A nanobody against a Mesorhizobium PilZ domain-containing protein

The starting design was a 124-residue nanobody that sat against the β-strands of a PilZ domain-containing protein from Mesorhizobium, touching it with all three CDR loops. All structures and outcomes here are computed predictions, untested by experiment.

Target: MDPSGPRKERRLHAREIVLKEATITTEDAEIGCSVRNQHENGAELRVAAGVKIPDRFVLHIQADGATYRAVVRWRRSERLGVQLYGGSPDI

Starting design: QVQLQESGGGLVQAGGSLRLSCTTSGFTSILGADSWFRQAPGEEREFVGAISSIRGLTDYADSVKGRFTISRDNAKNTFYLQMNSLKTEDTAVYYCAKSWAFIRNMRDSLAAYWGQGTQVTVSS

In silico complex, binder last:
Amino acid sequence: MDPSGPRKERRLHAREIVLKEATITTEDAEIGCSVRNQHENGAELRVAAGVKIPDRFVLHIQADGATYRAVVRWRRSERLGVQLYGGSPDI
Amino acid sequence: QVQLQESGGGLVQAGGSLRLSCTTSGFTSILGADSWFRQAPGEEREFVGAISSIRGLTDYADSVKGRFTISRDNAKNTFYLQMNSLKTEDTAVYYCAKSWAFIRNMRDSLAAYWGQGTQVTVSS
Repeated sequence: MDPSGPRKERRLHAREIVLKEATITTEDAEIGCSVRNQHENGAELRVAAGVKIPDRFVLHIQADGATYRAVVRWRRSERLGVQLYGGSPDI
Repeated sequence: QVQLQESGGGLVQAGGSLRLSCTTSGFTSILGADSWFRQAPGEEREFVGAISSIRGLTDYADSVKGRFTISRDNAKNTFYLQMNSLKTEDTAVYYCAKSWAFIRNMRDSLAAYWGQGTQVTVSS
């Protein structure tokens, strides 16, 4: 069986889960992260272990050229579920 | 294939100056910081300084504040460590690194990628 044939629709849906580069900025820190599951009002982020991330922060997403205010809704291991507000052009 | 390559190390007299360069290639993403660490014989590797990727914030180890300066040239994919007023205790192998984060009191465990190291020897 050719896995690309009957699963084209499923593979296109999986490609919508696009890993984007982002940076969490706080008053004294810049923390690199990945955006895993972005949608219009939120995202899942993956962050390096050993760095504390506050409940509220600024998120810069490189591909969007934009800055968001982010609020953590859940934490799981190295992942954060965040709600995103705004989407202002980068300073 | 990501690479970091230090250059500019060597022998210098105490009181002298030296500029190290770290040329990077193969990186497609921005990490949190460009950083320098050093390791003297028989000692643990220690943080020297870092510059943050977005805003250019800097932080330095207390032992080098006022003498060392980190800068970056993004057009050349290169960052630098300018070392002035060198002391014999600055003798070490210097490593450049790209780190996951810029925070106060950087640790080598935050480094994602390392250069090979360049020797700096400060003679009295």

Numbering runs sequentially along each chain, not by an antibody scheme. In CDR3, W100 and F102 paired backbone to backbone with target G32 and E30, while W100 rested on target A48 and A101 on target I31. In CDR2, S52, S53, I54 and R55 all hydrogen-bonded to target E30. In CDR1, S29 and I30 met target E21.

1. T28K+I30R+F102Y replaced T28, which grazed target E21; I30, which bonded to E21 and touched target Q62; and F102, paired with target E30. The mutant was predicted to be about as able to bind, so the starting design remained the current lead. Neither K28 nor R30 found a steady partner, but Y102 kept the pairing, and binder R104 gained packing and a backbone bond with target D28, perhaps compensating.

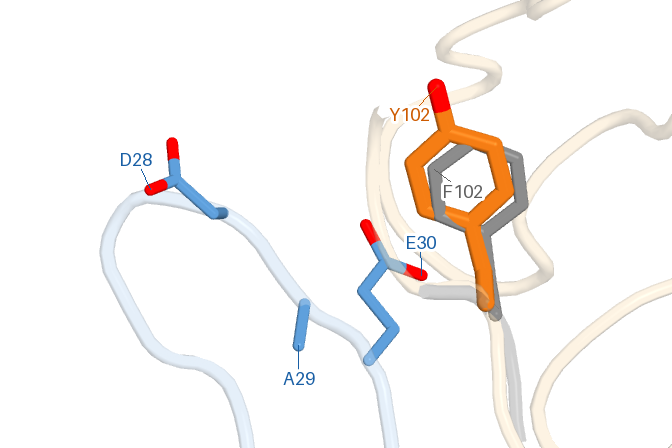
F102Y beside target D28, A29 and E30, with the old side chain gray, the new one orange and target residues blue. Throughout, dashed lines are the polar contacts of just the one model drawn; some don't hold up in repeat predictions, and the text doesn't count them.

2. S52R replaced a serine that nestled against target E30 and hydrogen-bonded to it. In the model, this looked like a far worse binder than the current lead. No reliable pose emerged; arginine was probably too large here, despite its complementary charge.

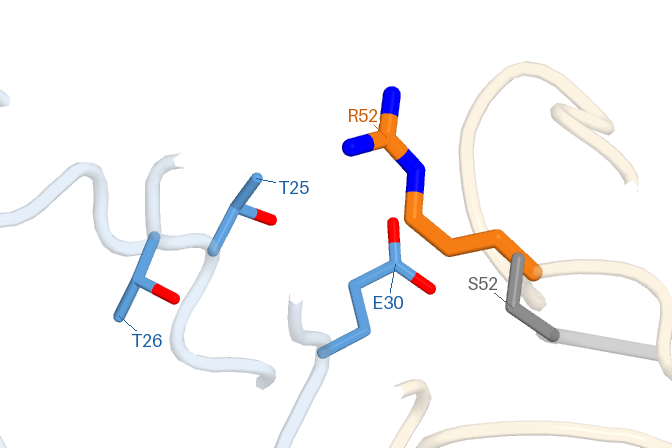
S52R with target T25, T26 and E30.

3. R104T changed a CDR3 arginine that only brushed target D28. Predicted binding worsened. The nanobody could not be placed with confidence, but the arginine may have supplied a longer-range attraction to that aspartate.

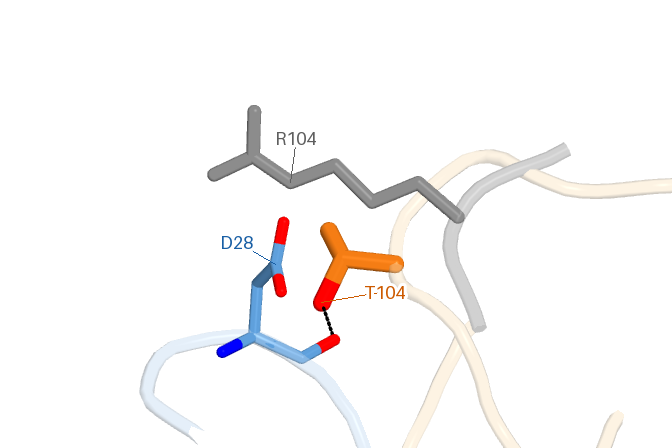
R104T beside target D28.

4. S29T+G56N+F102D altered S29, against target E21; G56, at the fringe of target E30; and F102, paired with E30's backbone. The mutant was expected to bind far less tightly than the current lead. Its pose was uncertain. D102 might have been repelled by target D28 and E30, though no mutation was isolated.

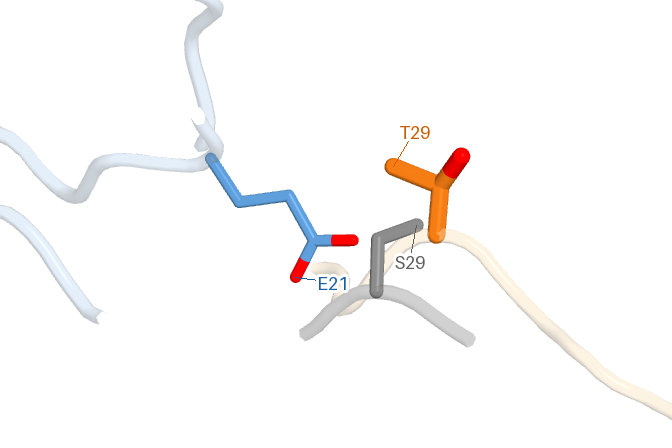
S29T beside target E21, with the mutant laid onto the earlier pose.

5. S53Y enlarged a CDR2 residue whose backbone bonded to target E30. Once it was in the sequence, computed affinity was higher, and this became the current lead. Y53 made the same backbone bond and nothing new, so the contacts did not explain the gain.

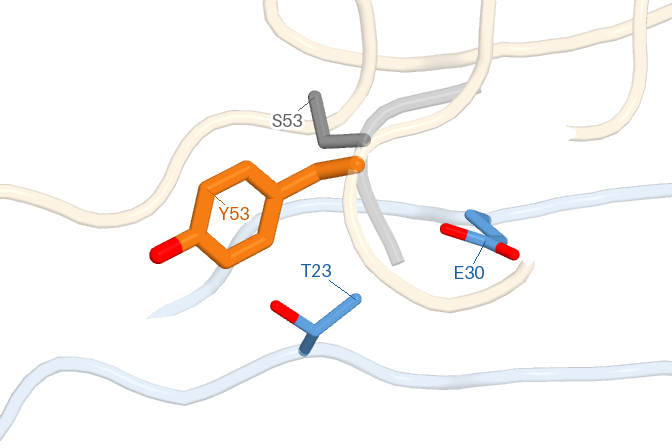
S53Y with target T23 and E30.

6. I30T changed a CDR1 residue that now touched only target Q62. The mutant was predicted to bind about equally well and was not kept. T30 bonded to target E21 and the backbone of A22, and lay against T23 and Q62. Those polar bonds may only have repaid the cost of displacing water.

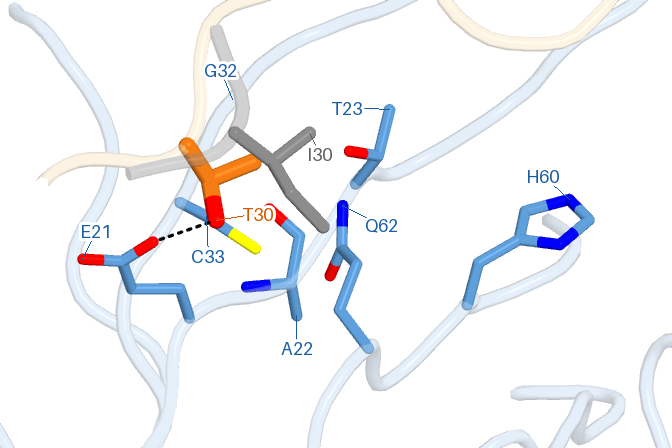
I30T among target E21, A22, T23 and Q62.

7. T28V+F102V+I103F replaced T28, just touching target E21; F102, paired with target E30; and I103, skimming target D28 and A29. The modelled mutant looked far worse than the current lead. It found no dependable pose. Reshaping adjacent CDR3 residues might have disturbed the backbone pairing, but the effects could not be separated.

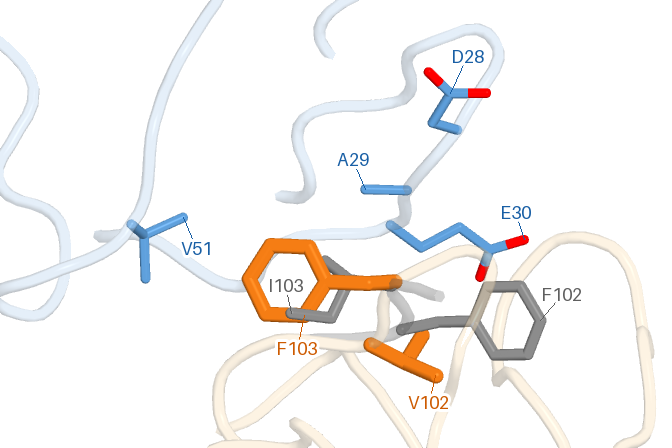
F102V+I103F with target D28, A29, E30 and V51.

8. T28Y+I30L+L31I reworked CDR1, where T28 grazed target E21, I30 touched target Q62 and L31 had no steady partner. Predicted binding improved, and all three mutations entered the current lead. L30 now lay across target G32, C33 and S34, while Y28 and binder I31 made only glancing contacts. A better fit along that strand seemed likely, though the credit belonged to the set.

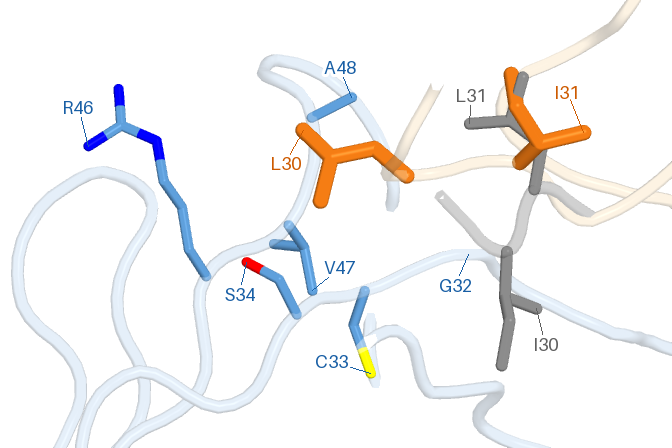
I30L+L31I near target G32, C33, S34 and R46, with the old binder laid onto the new pose.

9. I31L+Y53G+I54S reverted binder I31, which brushed target T23 and G32, and shrank Y53 and I54, both backbone-bonded to target E30. I54 also covered target T23, T25, E30 and H60. Much weaker binding was expected. L31 settled on target E21, A22 and T23, but L30 left target C33 and S34, G53 lost its bond, and S54 kept only its backbone bond. Losses in either loop could have been responsible.

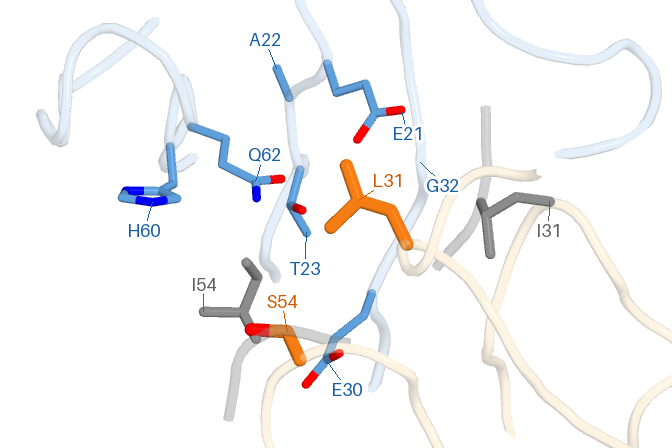
I31L+I54S with target E21, A22, T23, E30 and H60.

10. F27L changed a CDR1 residue with no lasting target contact. With it in place, computed affinity was essentially unchanged, and the current lead stood. Leucine found no partner either, probably explaining the indifference.

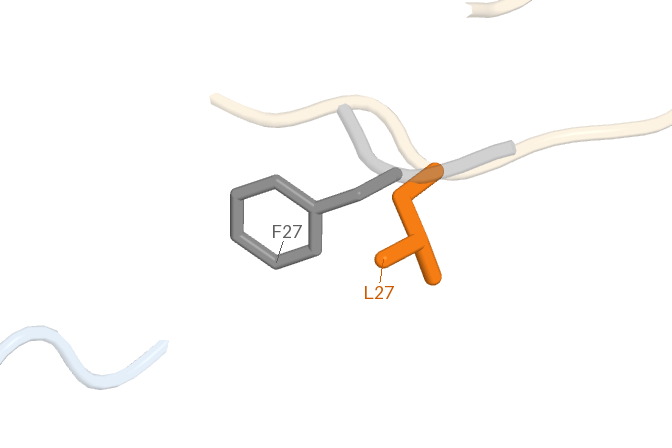
F27L, with no target residue near enough to draw.

11. G32K+S52Y+I54H replaced binder G32, lightly touching target E30 and G32; S52, bonded to E30; and I54, covering the target patch around T23 and H60. The mutant was predicted to be far less able to bind. No convincing pose formed. Crowding around E30 was plausible, without implicating any one mutation.

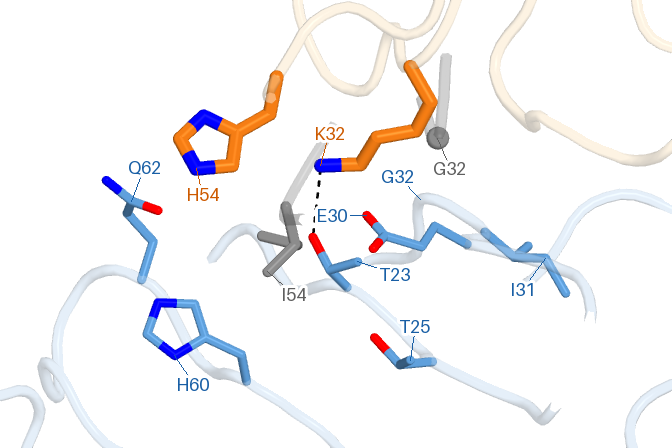
G32K+I54H with target T23, T25, E30, G32 and H60.

12. S52H changed only the serine bonded to target E30. In the prediction, it looked like a much poorer binder than the current lead. H52 still bonded to E30, but the pose shifted, and binder Y53 and I54 lost their backbone bonds to it. The larger ring apparently pushed the glutamate out of its CDR2 cradle.

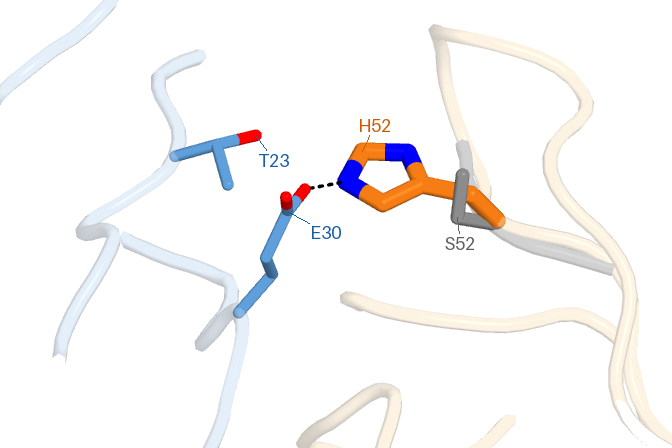
S52H with target T23 and E30, the old binder laid onto the new pose.

13. I54G removed the side chain covering target T23, T25, E30 and H60. Modelled binding worsened. G54 kept its backbone bond to E30, but the packing vanished, as did binder Y53's bond. Isoleucine probably both buried that surface and steadied the loop.

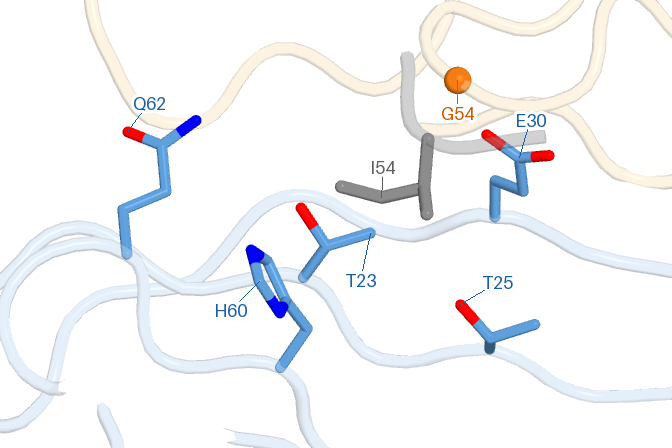
I54G with target T23, T25, E30 and H60.

14. G32M+S52Y+G56Y enlarged two binder glycines that skirted target E30, along with the serine bonded to it. The mutant was expected to bind far less tightly than the current lead. Its placement was unresolved. Bulk at position 52 could have sufficed, judging from S52R and S52H, although the other mutations may have contributed.

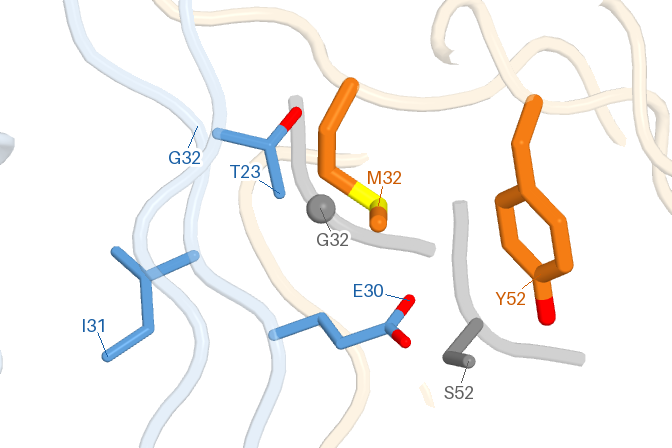
G32M+S52Y with target T23, E30, I31 and G32.

15. R55W replaced an arginine that salt-bridged target E30, lay on T25 and bonded to the backbones of T26 and A29. Once tryptophan was in, predicted affinity was lower. W55 bonded to target T25 and touched E30 and H60, and binder I103 gained contact with target A29. That apparently could not replace the arginine's polar network, especially as binder Y53 lost its bond to E30 and I54 its packing there.

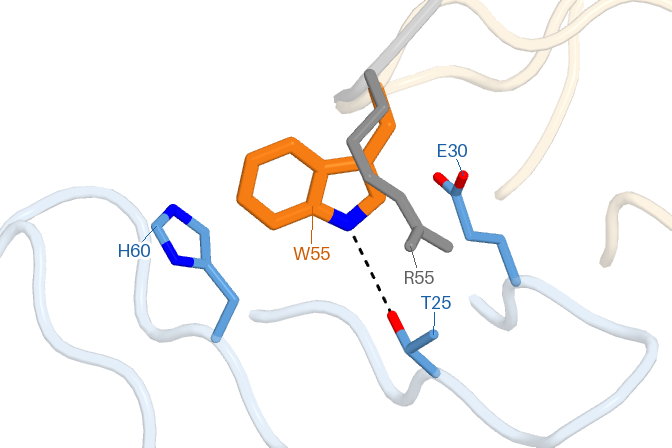
R55W with target T25, E30 and H60, the old binder laid onto the new pose.

16. G56L added a side chain where CDR2 just reached target E30. The mutant was predicted to be better able to bind and became the current lead. L56 still scarcely touched E30, so its contacts offered no explanation; replacing glycine may have made the loop less flexible.

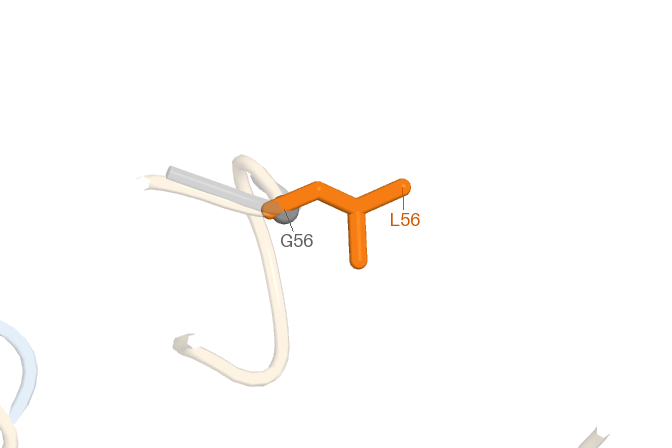
G56L, with no target residue close enough to show.

17. A101E changed the CDR3 alanine resting on target I31. As modelled, it looked like a far worse binder than the current lead. There was no trustworthy pose. A carboxylate probably suited neither that hydrophobic contact nor the neighbouring target E30.

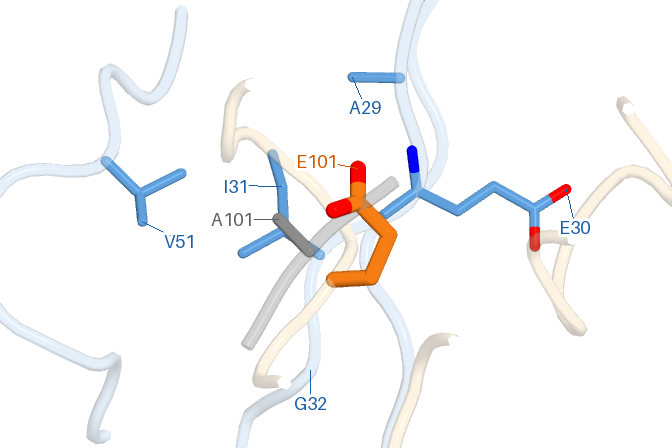
A101E near target E30, I31 and V51, with the mutant laid onto the earlier pose.

18. L30H+I54K+A101F replaced L30, by now bonded to target E21 and lying on C33, S34 and R46; I54, on the target's T23 patch; and A101, on target I31. Predicted binding worsened sharply. In a shifted pose, H30 turned to target E21 and Q62, K54 lost target T23 and T25, and F101 touched target I31 and V51. Lost aliphatic packing was a likely cause, but the bulk of F101 could not be excluded.

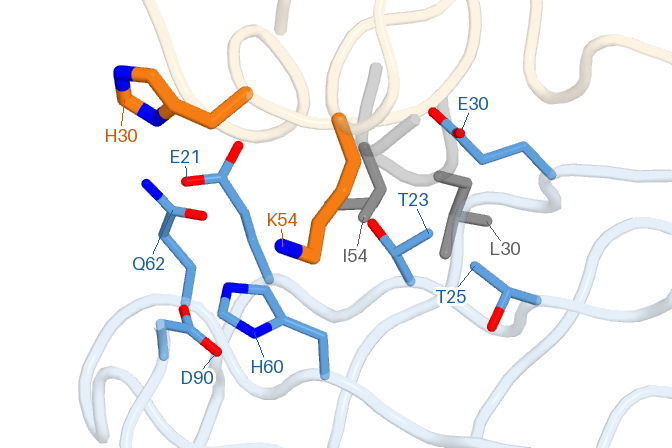
L30H+I54K with target E21, T23, T25, E30, H60 and Q62.

19. R104D reversed the charge of the residue brushing target D28. The mutant was expected to bind much less tightly than the current lead. No pose was assigned with confidence. Repulsion from D28 would fit, since neutral threonine had caused a smaller drop in the starting design.

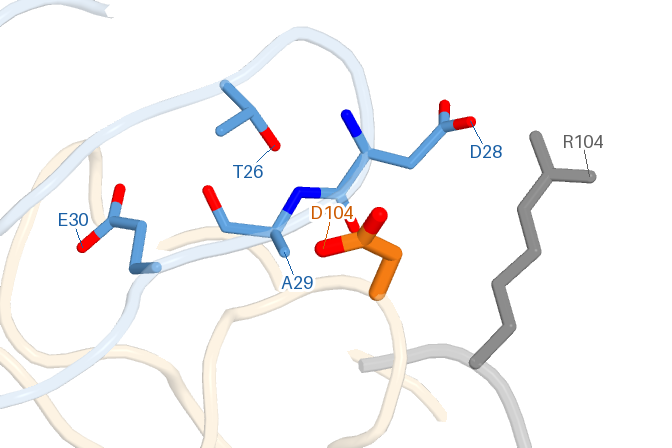
R104D near target T26, D28, A29 and E30, with the mutant laid onto the earlier pose.

The best design was mutant 16, carrying T28Y+I30L+L31I+S53Y+G56L. It was predicted to bind far better than the start, with a confidently modelled interface.

Final design: QVQLQESGGGLVQAGGSLRLSCTTSGFYSLIGADSWFRQAPGEEREFVGAISYIRLLTDYADSVKGRFTISRDNAKNTFYLQMNSLKTEDTAVYYCAKSWAFIRNMRDSLAAYWGQGTQVTVSS

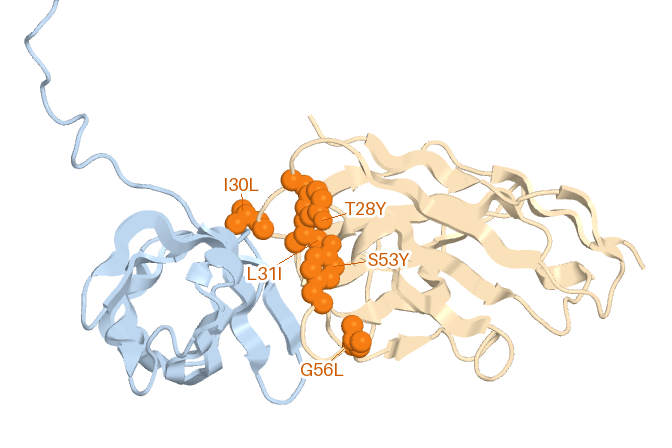
The final complex, with the target pale blue, the binder pale orange and side chains differing from the start as orange spheres.

The predictions favored a binder that cradled target E30 in CDR2, with a small serine at 52, a hydrophobic isoleucine at 54 covering target T23, T25 and H60, and arginine at 55 for the salt bridge and bonds to the target backbone. In CDR3, they favored backbone pairing through W100 and an aromatic residue at 102, alanine at 101 against target I31, and arginine at 104 near target D28, although 102 was only changed in combinations. Y53 and L56 helped without new contacts of their own, and binder Y28, L30 and I31 helped as a group, with L30 lying on target C33, S34 and R46. The changes to avoid were bulk at 52, loss of the side chain at 54, loss of arginine at 55 or 104, and acidic residues where CDR3 faced this already acidic stretch of the target.